The target is an ASCH domain-containing protein from Cytophagaceae.

Target sequence: MTLGFRTKWGKPPRPTEFEEKILDGRKKHTLREDPKDRWKAGNSIQFVVGNRTKDRRQFATGECTATQSVYLYTEIDSGRIGIQVNGRTLNRQAIELFVLNDGFDSLVEFDNWFRPLIENAPGKLLIRKLIHWTNLRY

Starting binder sequence: MTLREKMSRAIRRAAREVLGEGPESDAELKALFRQYRRENPDVPPATYDLAFNFALILRKMPLEEQERILR

This is the structural model for those sequences.
């Protein structure tokens, strides 16, 4: 199964470095829609940049080692992004690690990426599949 | 009672209070859940964050569907 990764993002656009981070082990997972529950442990992964463009390039292969259910929301008191994984609420330290393991340089970069998605989701609750390709688990 | 059961019960209780003549704006609803959190310090704070999200979802459903879900 194919996982496409953006190469640039933000305002102004900056390199995501997701390819490098996947290849050197810093990016250990990704958050994707999976409404038909297609992602399962054992699925092969084709890691791709430029997906659905003429510049499409596969840069690695891997295996889905696990999936976990993720809720992304905002805390009613602080407005900061909250994360539940398989129904377990991550504390602040665990959120910081989650953000780095998802390939973001900081909580600020993660927030800029996900906050619009959360605010536009039904009930302001973003539901995603966490797709793993390492032995990391939450 | 397990933590999961405690969370589920708190979410359903909080959401039930917005049915009928509850708060009409998101800001009023959020303030209500902040109040519930202060009144229930032994309940994990994320329970009220998710109860707010769930209440926003429920408020867009027909009343009969809301009552079925909140049983």
């Amino acid at each position: 199964m194919t996982l496409g990764f953006r190469t640039k993002w933000g305002k102004p656009p900056r390199p995501t470095e997701f390819e490098e981070k996947i290849l050197d082990g810093r990016k250990k997972h990704t958050l994707r829609e999976d409404p038909k529950d297609r992602w399962k442990a054992g699925n092969s992964i084709q890691f791709v940049v430029g997906n659905r463009t003429k510049d499409r390039r596969q840069f690695a292969t891997g295996e889905c080692t696990a999936t976990q259910s993720v809720y992304l929301y905002t805390e009613i008191d602080s407005g900061r992004i909250g994360i539940q994984v398989n129904g377990r609420t991550l504390n602040r330290q665990a959120i910081e690690l989650f953000v780095l393991n998802d390939g973001f340089d900081s909580l600020v970069e993660f927030d800029n990426w996900f906050r619009p998605l959360i605010e536009n989701a039904p009930g302001k609750l973003l539901i995603r599949k966490l797709i793993h390709w390492t032995n990391l688990r939450y | 009672m397990t933590l999961r059961e405690k969370m589920s019960r708190a979410i359903r209780r909080a959401a039930r209070e917005v049915l009928g003549e509850g708060p009409e704006s998101d800001a009023e609803l959020k303030a209500l859940f902040r109040q519930y959190r202060r009144e229930n310090p032994d309940v994990p704070p994320a329970t009220y964050d998710l109860a707010f999200n769930f209440a926003l979802i429920l408020r867009k459903m027909p009343l009969e569907e809301q009552e079925r879900i909140l049983r």

All structures and binding effects described here were predicted by computation, not measured.

## Design 1: L50P

By the model's reckoning, the L50P variant was a far weaker binder than the starting sequence, which remained the working design. Leu50, in the binder's third helix, had rested against the target's strand residues Tyr73 and Gln84. With proline, no reliable binding mode emerged. Proline lacks a backbone amide hydrogen, so it may have distorted the helix as well as removing leucine's nonpolar bulk.

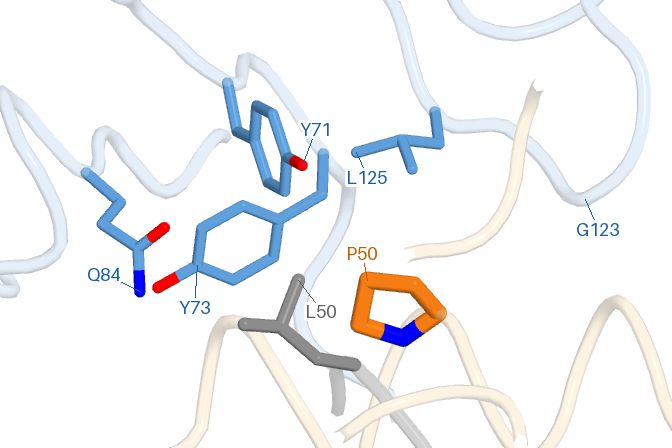
L50P near target Tyr71, Tyr73 and Gln84, with the old side chain gray, the new one orange and target residues blue. Here and below, any dashes link polar atoms that lie close in one sampled model; some don't hold up in repeat predictions, and the text doesn't count them.

## Design 2: N53K

The N53K variant was predicted to lose affinity. Asn53, also in the third helix, had hydrogen-bonded to the backbone of target Gly123 and Lys124 and touched Leu125. The lysine variant could not be placed with confidence. A long, charged side chain probably could not reproduce the short amide's fit against this loop.

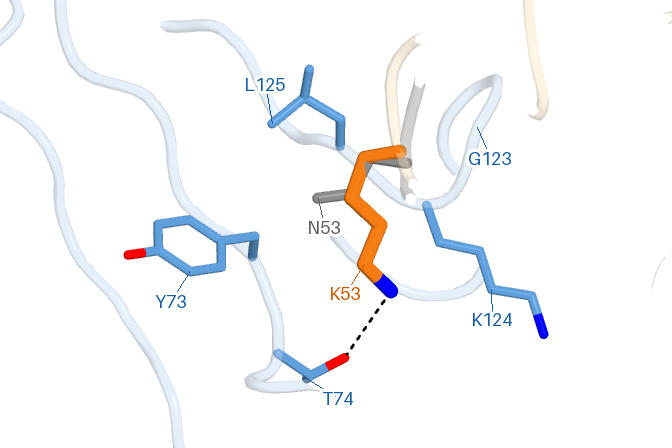
N53K beside target Gly123, Lys124 and Leu125.

## Design 3: L50A

The binder bearing L50A was modelled as sticking to the target much worse than the working design. Alanine suits helices, yet the position of the binder became uncertain. This suggested that leucine's side chain itself mattered, since a methyl group would scarcely reach target Tyr73 and Gln84.

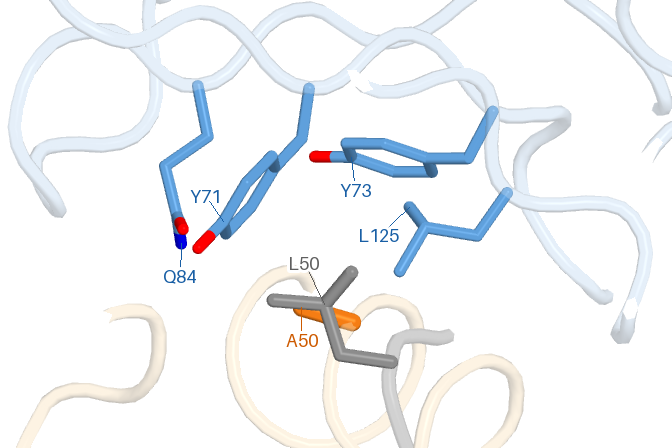
L50A with target Tyr71, Tyr73 and Gln84.

## Design 4: D49G

With D49G installed, the binder was predicted to be markedly inferior. From the third helix, Asp49 had lain against target Tyr73 and Glu75 and hydrogen-bonded to the backbone of Ile76. No dependable complex was found with glycine, which has no side chain to make these contacts and may also have loosened the helix.

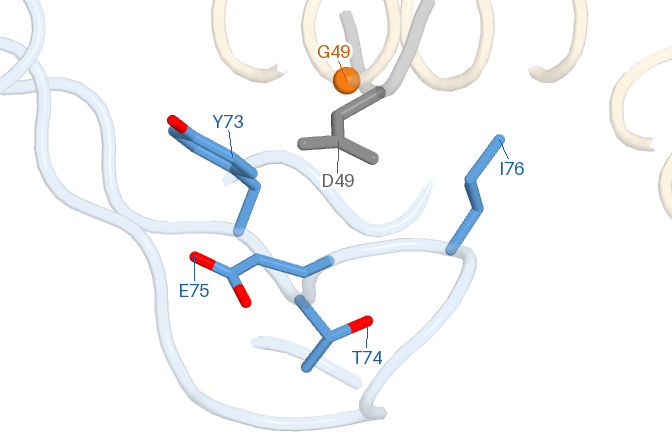
D49G laid onto the earlier design's pose, near target Tyr73, Glu75 and Ile76.

## Design 5: M7Y

With M7Y, the binder was expected to bind far less tightly. Met7, in a binder loop, had only grazed target Gln84, yet the variant had no well-defined placement. So faint a contact did not explain the loss, although a rigid ring may have fitted poorly where flexible methionine had been.

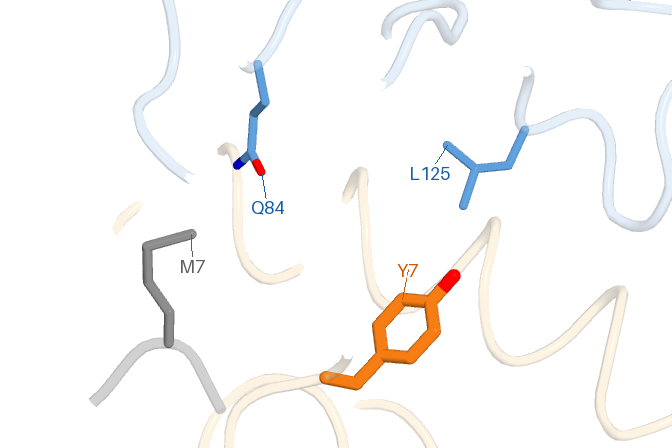
M7Y overlaid on the earlier design's pose, with target Gln84 and Leu125.

## Design 6: R37L

R37L severely undermined the predicted interaction. Arg37, in the binder's second helix, had leaned on Asp77 in a target loop and formed a salt bridge with it. The leucine variant did not dock convincingly, plausibly because a shorter, nonpolar side chain offered the carboxylate no partner.

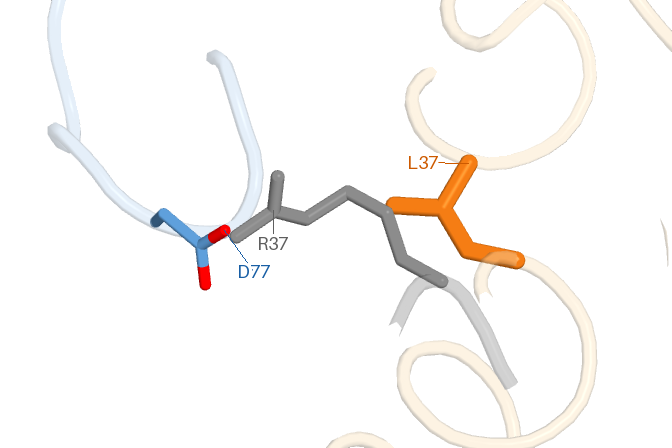
R37L opposite target Asp77.

## Design 7: A46M

The model rated the A46M variant a much weaker binder than the working design. Ala46, in the third helix, had sat against the target's loop residue Thr89. Methionine left the arrangement of the two proteins unresolved. Where a methyl group already reached the target, a longer side chain likely had too little room.

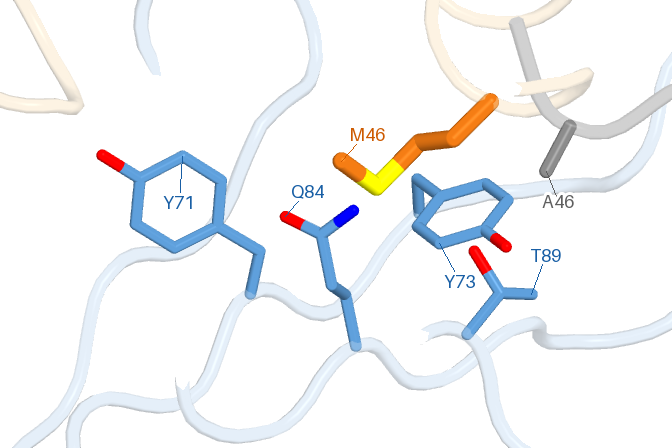
A46M among target Tyr73, Gln84 and Thr89.

## Design 8: L50Y

The L50Y variant suffered a large loss of predicted affinity. Once again, no trustworthy complex replaced the one in which binder Leu50 met target Tyr73 and Gln84. With proline, alanine and tyrosine all faring badly, the site appeared to need a particular size and shape, which a larger aromatic ring did not supply.

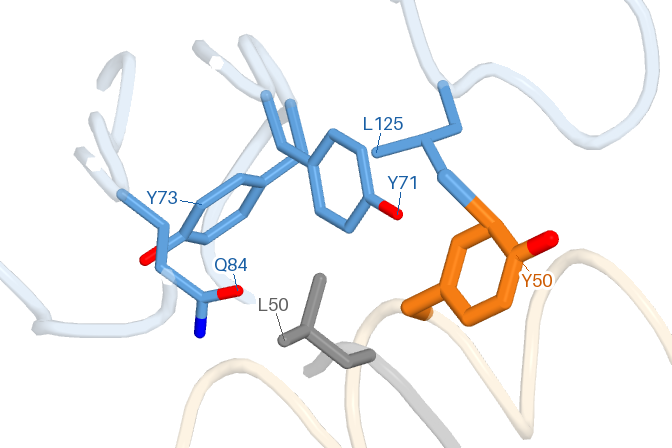
L50Y next to target Tyr71, Tyr73 and Gln84.

## Design 9: R37E

The binder bearing R37E was predicted to hold the target far worse than the working design. Glutamate put a negative charge where arginine had paired with target Asp77, and no clear binding mode remained. Repulsion may have contributed, but neutral leucine had also done badly, so the lost salt bridge was the simpler shared explanation.

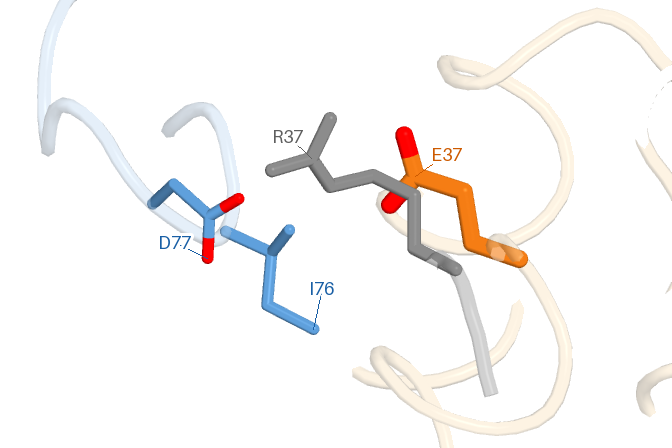
R37E near target Ile76 and Asp77.

## Design 10: N53T

With N53T in place, the binder came out greatly inferior in the model, and its placement was unreliable. Threonine is polar, but it is shorter than asparagine and branches close to the backbone. It probably could not reach target Gly123 and Lys124 as the amide had. As with lysine, polarity alone seemed insufficient.

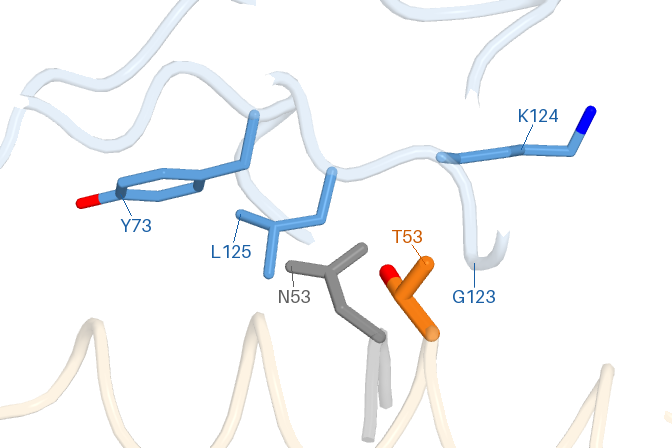
N53T facing target Gly123, Lys124 and Leu125.

## Design 11: V43I

With V43I, the binder was expected to bind much more tightly, and this variant became the working design. Neither valine nor isoleucine at this binder loop position made lasting contact with the target. Elsewhere, the backbone of binder Lys6 gained a hydrogen bond to target Tyr71, and binder Phe54 settled against the same tyrosine. Binder Asp26 lost its salt bridge to target Lys124.

The effect thus appeared indirect. The extra carbon may have improved packing within the binder and shifted how it met Tyr71, though the contacts did not establish this.

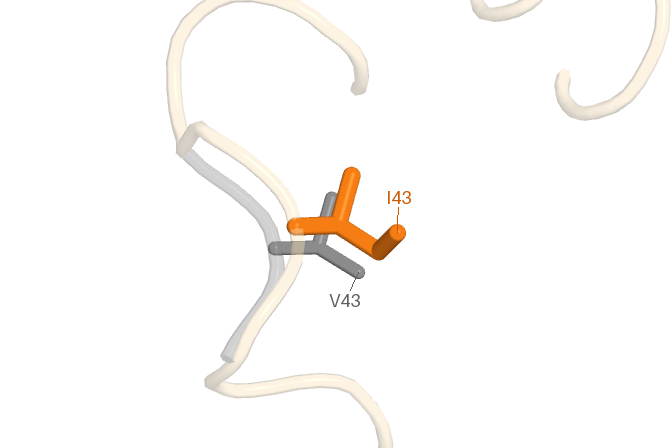
V43I, with no target residue close enough to be drawn.

## Design 12: N53Y

N53Y, added to the V43I working design, sharply weakened the computed interaction. The new tyrosine touched target Tyr73, Thr74 and Lys124 and hydrogen-bonded to the Thr74 backbone. However, asparagine's hydrogen bonds to target Gly123 and Lys124 disappeared, along with its Leu125 contact. Binder Asp49 gained side-chain packing with target Ile76, while binder Leu56 parted from Lys124.

The new contacts apparently could not replace the grip on that loop, consistent with the lysine and threonine variants.

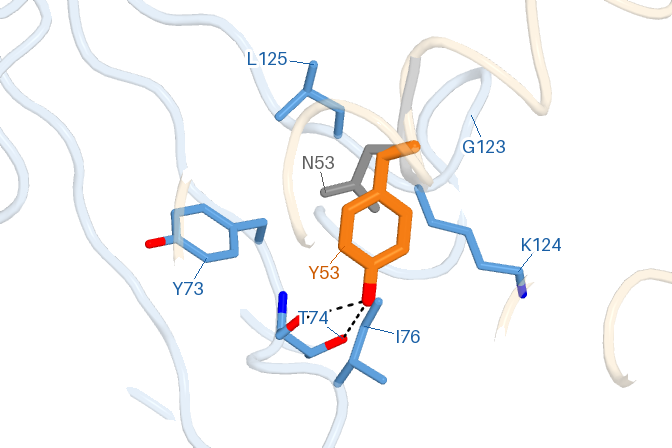
N53Y among target Tyr73, Thr74, Gly123 and Lys124.

## Design 13: I57K

By the model's estimate, the I57K variant was a far weaker binder than the working design. Ile57, in the third helix, had covered target Pro122 and Gly123, and the lysine variant had no credible placement. Proline and glycine offer no charged partner, so this surface probably suited a compact hydrophobic side chain better.

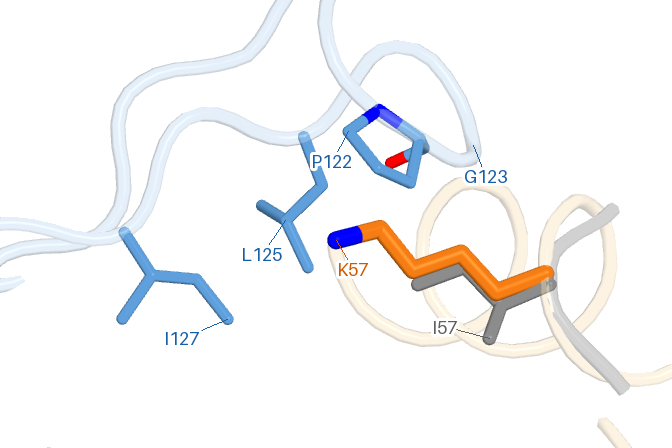
I57K superimposed on the earlier design's pose, beside target Pro122 and Gly123.

## Design 14: K6L

The K6L variant gained predicted affinity and became the working design, retaining V43I. Like the lysine before it, Leu6 in the binder's loop made a backbone hydrogen bond to target Tyr71 and touched Ile127. Binder Asp49 also came to rest against target Ile76. With the contacts at position 6 unchanged, one possible reason was that an uncharged side chain sat more comfortably beside these aromatic and aliphatic strand residues.

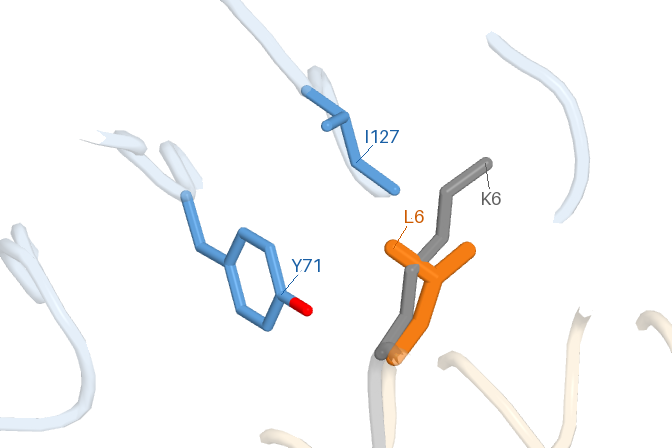
K6L alongside target Tyr71 and Ile127.

## Design 15: L6M

The binder bearing L6M was predicted to stick about as well as the working design, which kept Leu6. Methionine preserved the backbone hydrogen bond to target Tyr71 but no longer lay against Ile127. That contact therefore seemed dispensable, and what leucine and methionine shared, a nonpolar side chain without lysine's charge, likely mattered more.

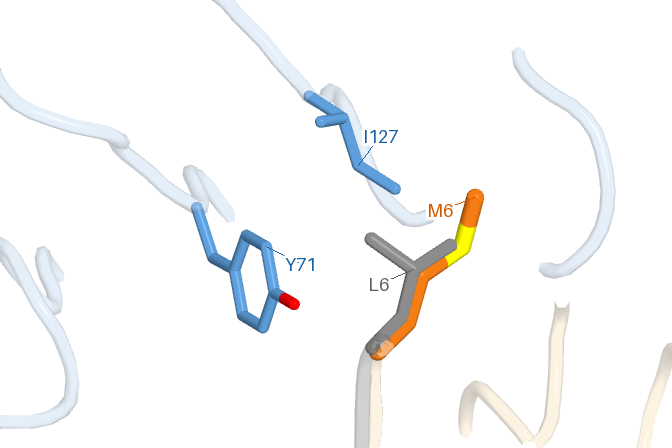
L6M with target Tyr71 and Ile127.

## Design 16: R37E

With R37E installed alongside V43I and K6L, the binder was computed to be far inferior to the working design. Here Arg37 had touched target Ile76 while keeping its salt bridge to Asp77. Glutamate again left the complex ill-defined, suggesting that gains elsewhere had not relieved the need for this charge pair.

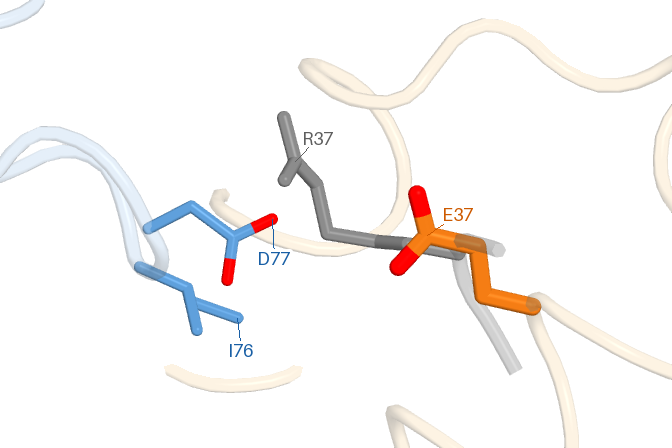
R37E in the updated binder, near target Ile76 and Asp77.

## Design 17: F52Q

With F52Q, the binder was expected to bind much less tightly. Phe52, in the third helix, had pressed against target Ile76, and the glutamine variant yielded no convincing complex. A polar amide was presumably a poor replacement for a broad hydrophobic ring against isoleucine.

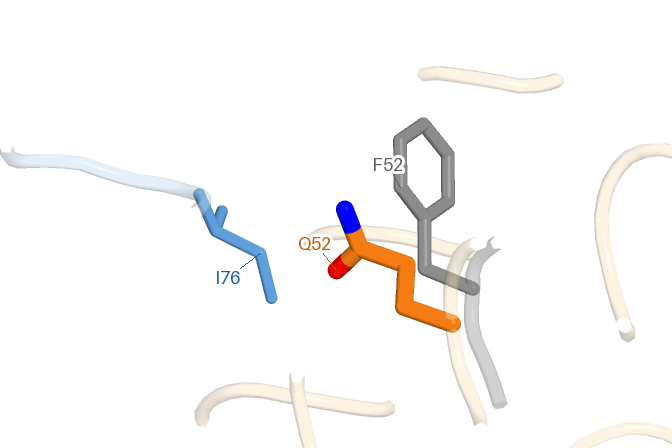
F52Q next to target Ile76.

## The final design and what the target wants

The best design was the one from Design 14, carrying V43I and K6L. It had a confidently modelled interface and was predicted to bind far better than the starting binder.

Final binder sequence: MTLRELMSRAIRRAAREVLGEGPESDAELKALFRQYRRENPDIPPATYDLAFNFALILRKMPLEEQERILR

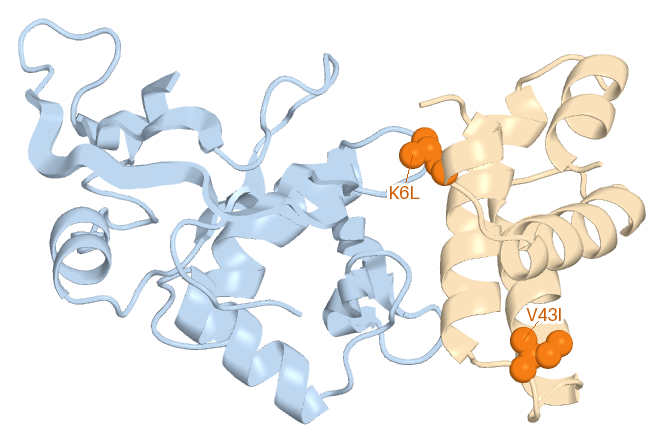
The final complex, with the target pale blue, the binder pale orange and side chains that differ from the start shown as orange spheres.

The predictions favored keeping the binder's third helix as the center of the interface. Its preferred residues were a small Ala46 against target Thr89, Asp49 bonding to the Ile76 backbone, a medium-sized Leu50 against Tyr71, Tyr73 and Gln84, and a hydrophobic Phe52 on Ile76. Along the target's loop from Pro122 to Leu125, they favored the short amide of Asn53 for backbone hydrogen bonds and the nonpolar Ile57 for packing.

In the second helix, the predictions favored a positive Arg37 opposite target Asp77. Binder Lys30, Arg34, Phe54 and Leu56 also touched the target, but were never substituted. In the binder's loops, the model preferred leucine or methionine at position 6, methionine over tyrosine at 7, and isoleucine over valine at 43, away from the target.

The predictions argued against proline at binder position 50 or glycine at 49, extra bulk at 46, resizing 50, replacing the amide at 53, removing the positive charge at 37, and putting polar or charged side chains at 52 or 57.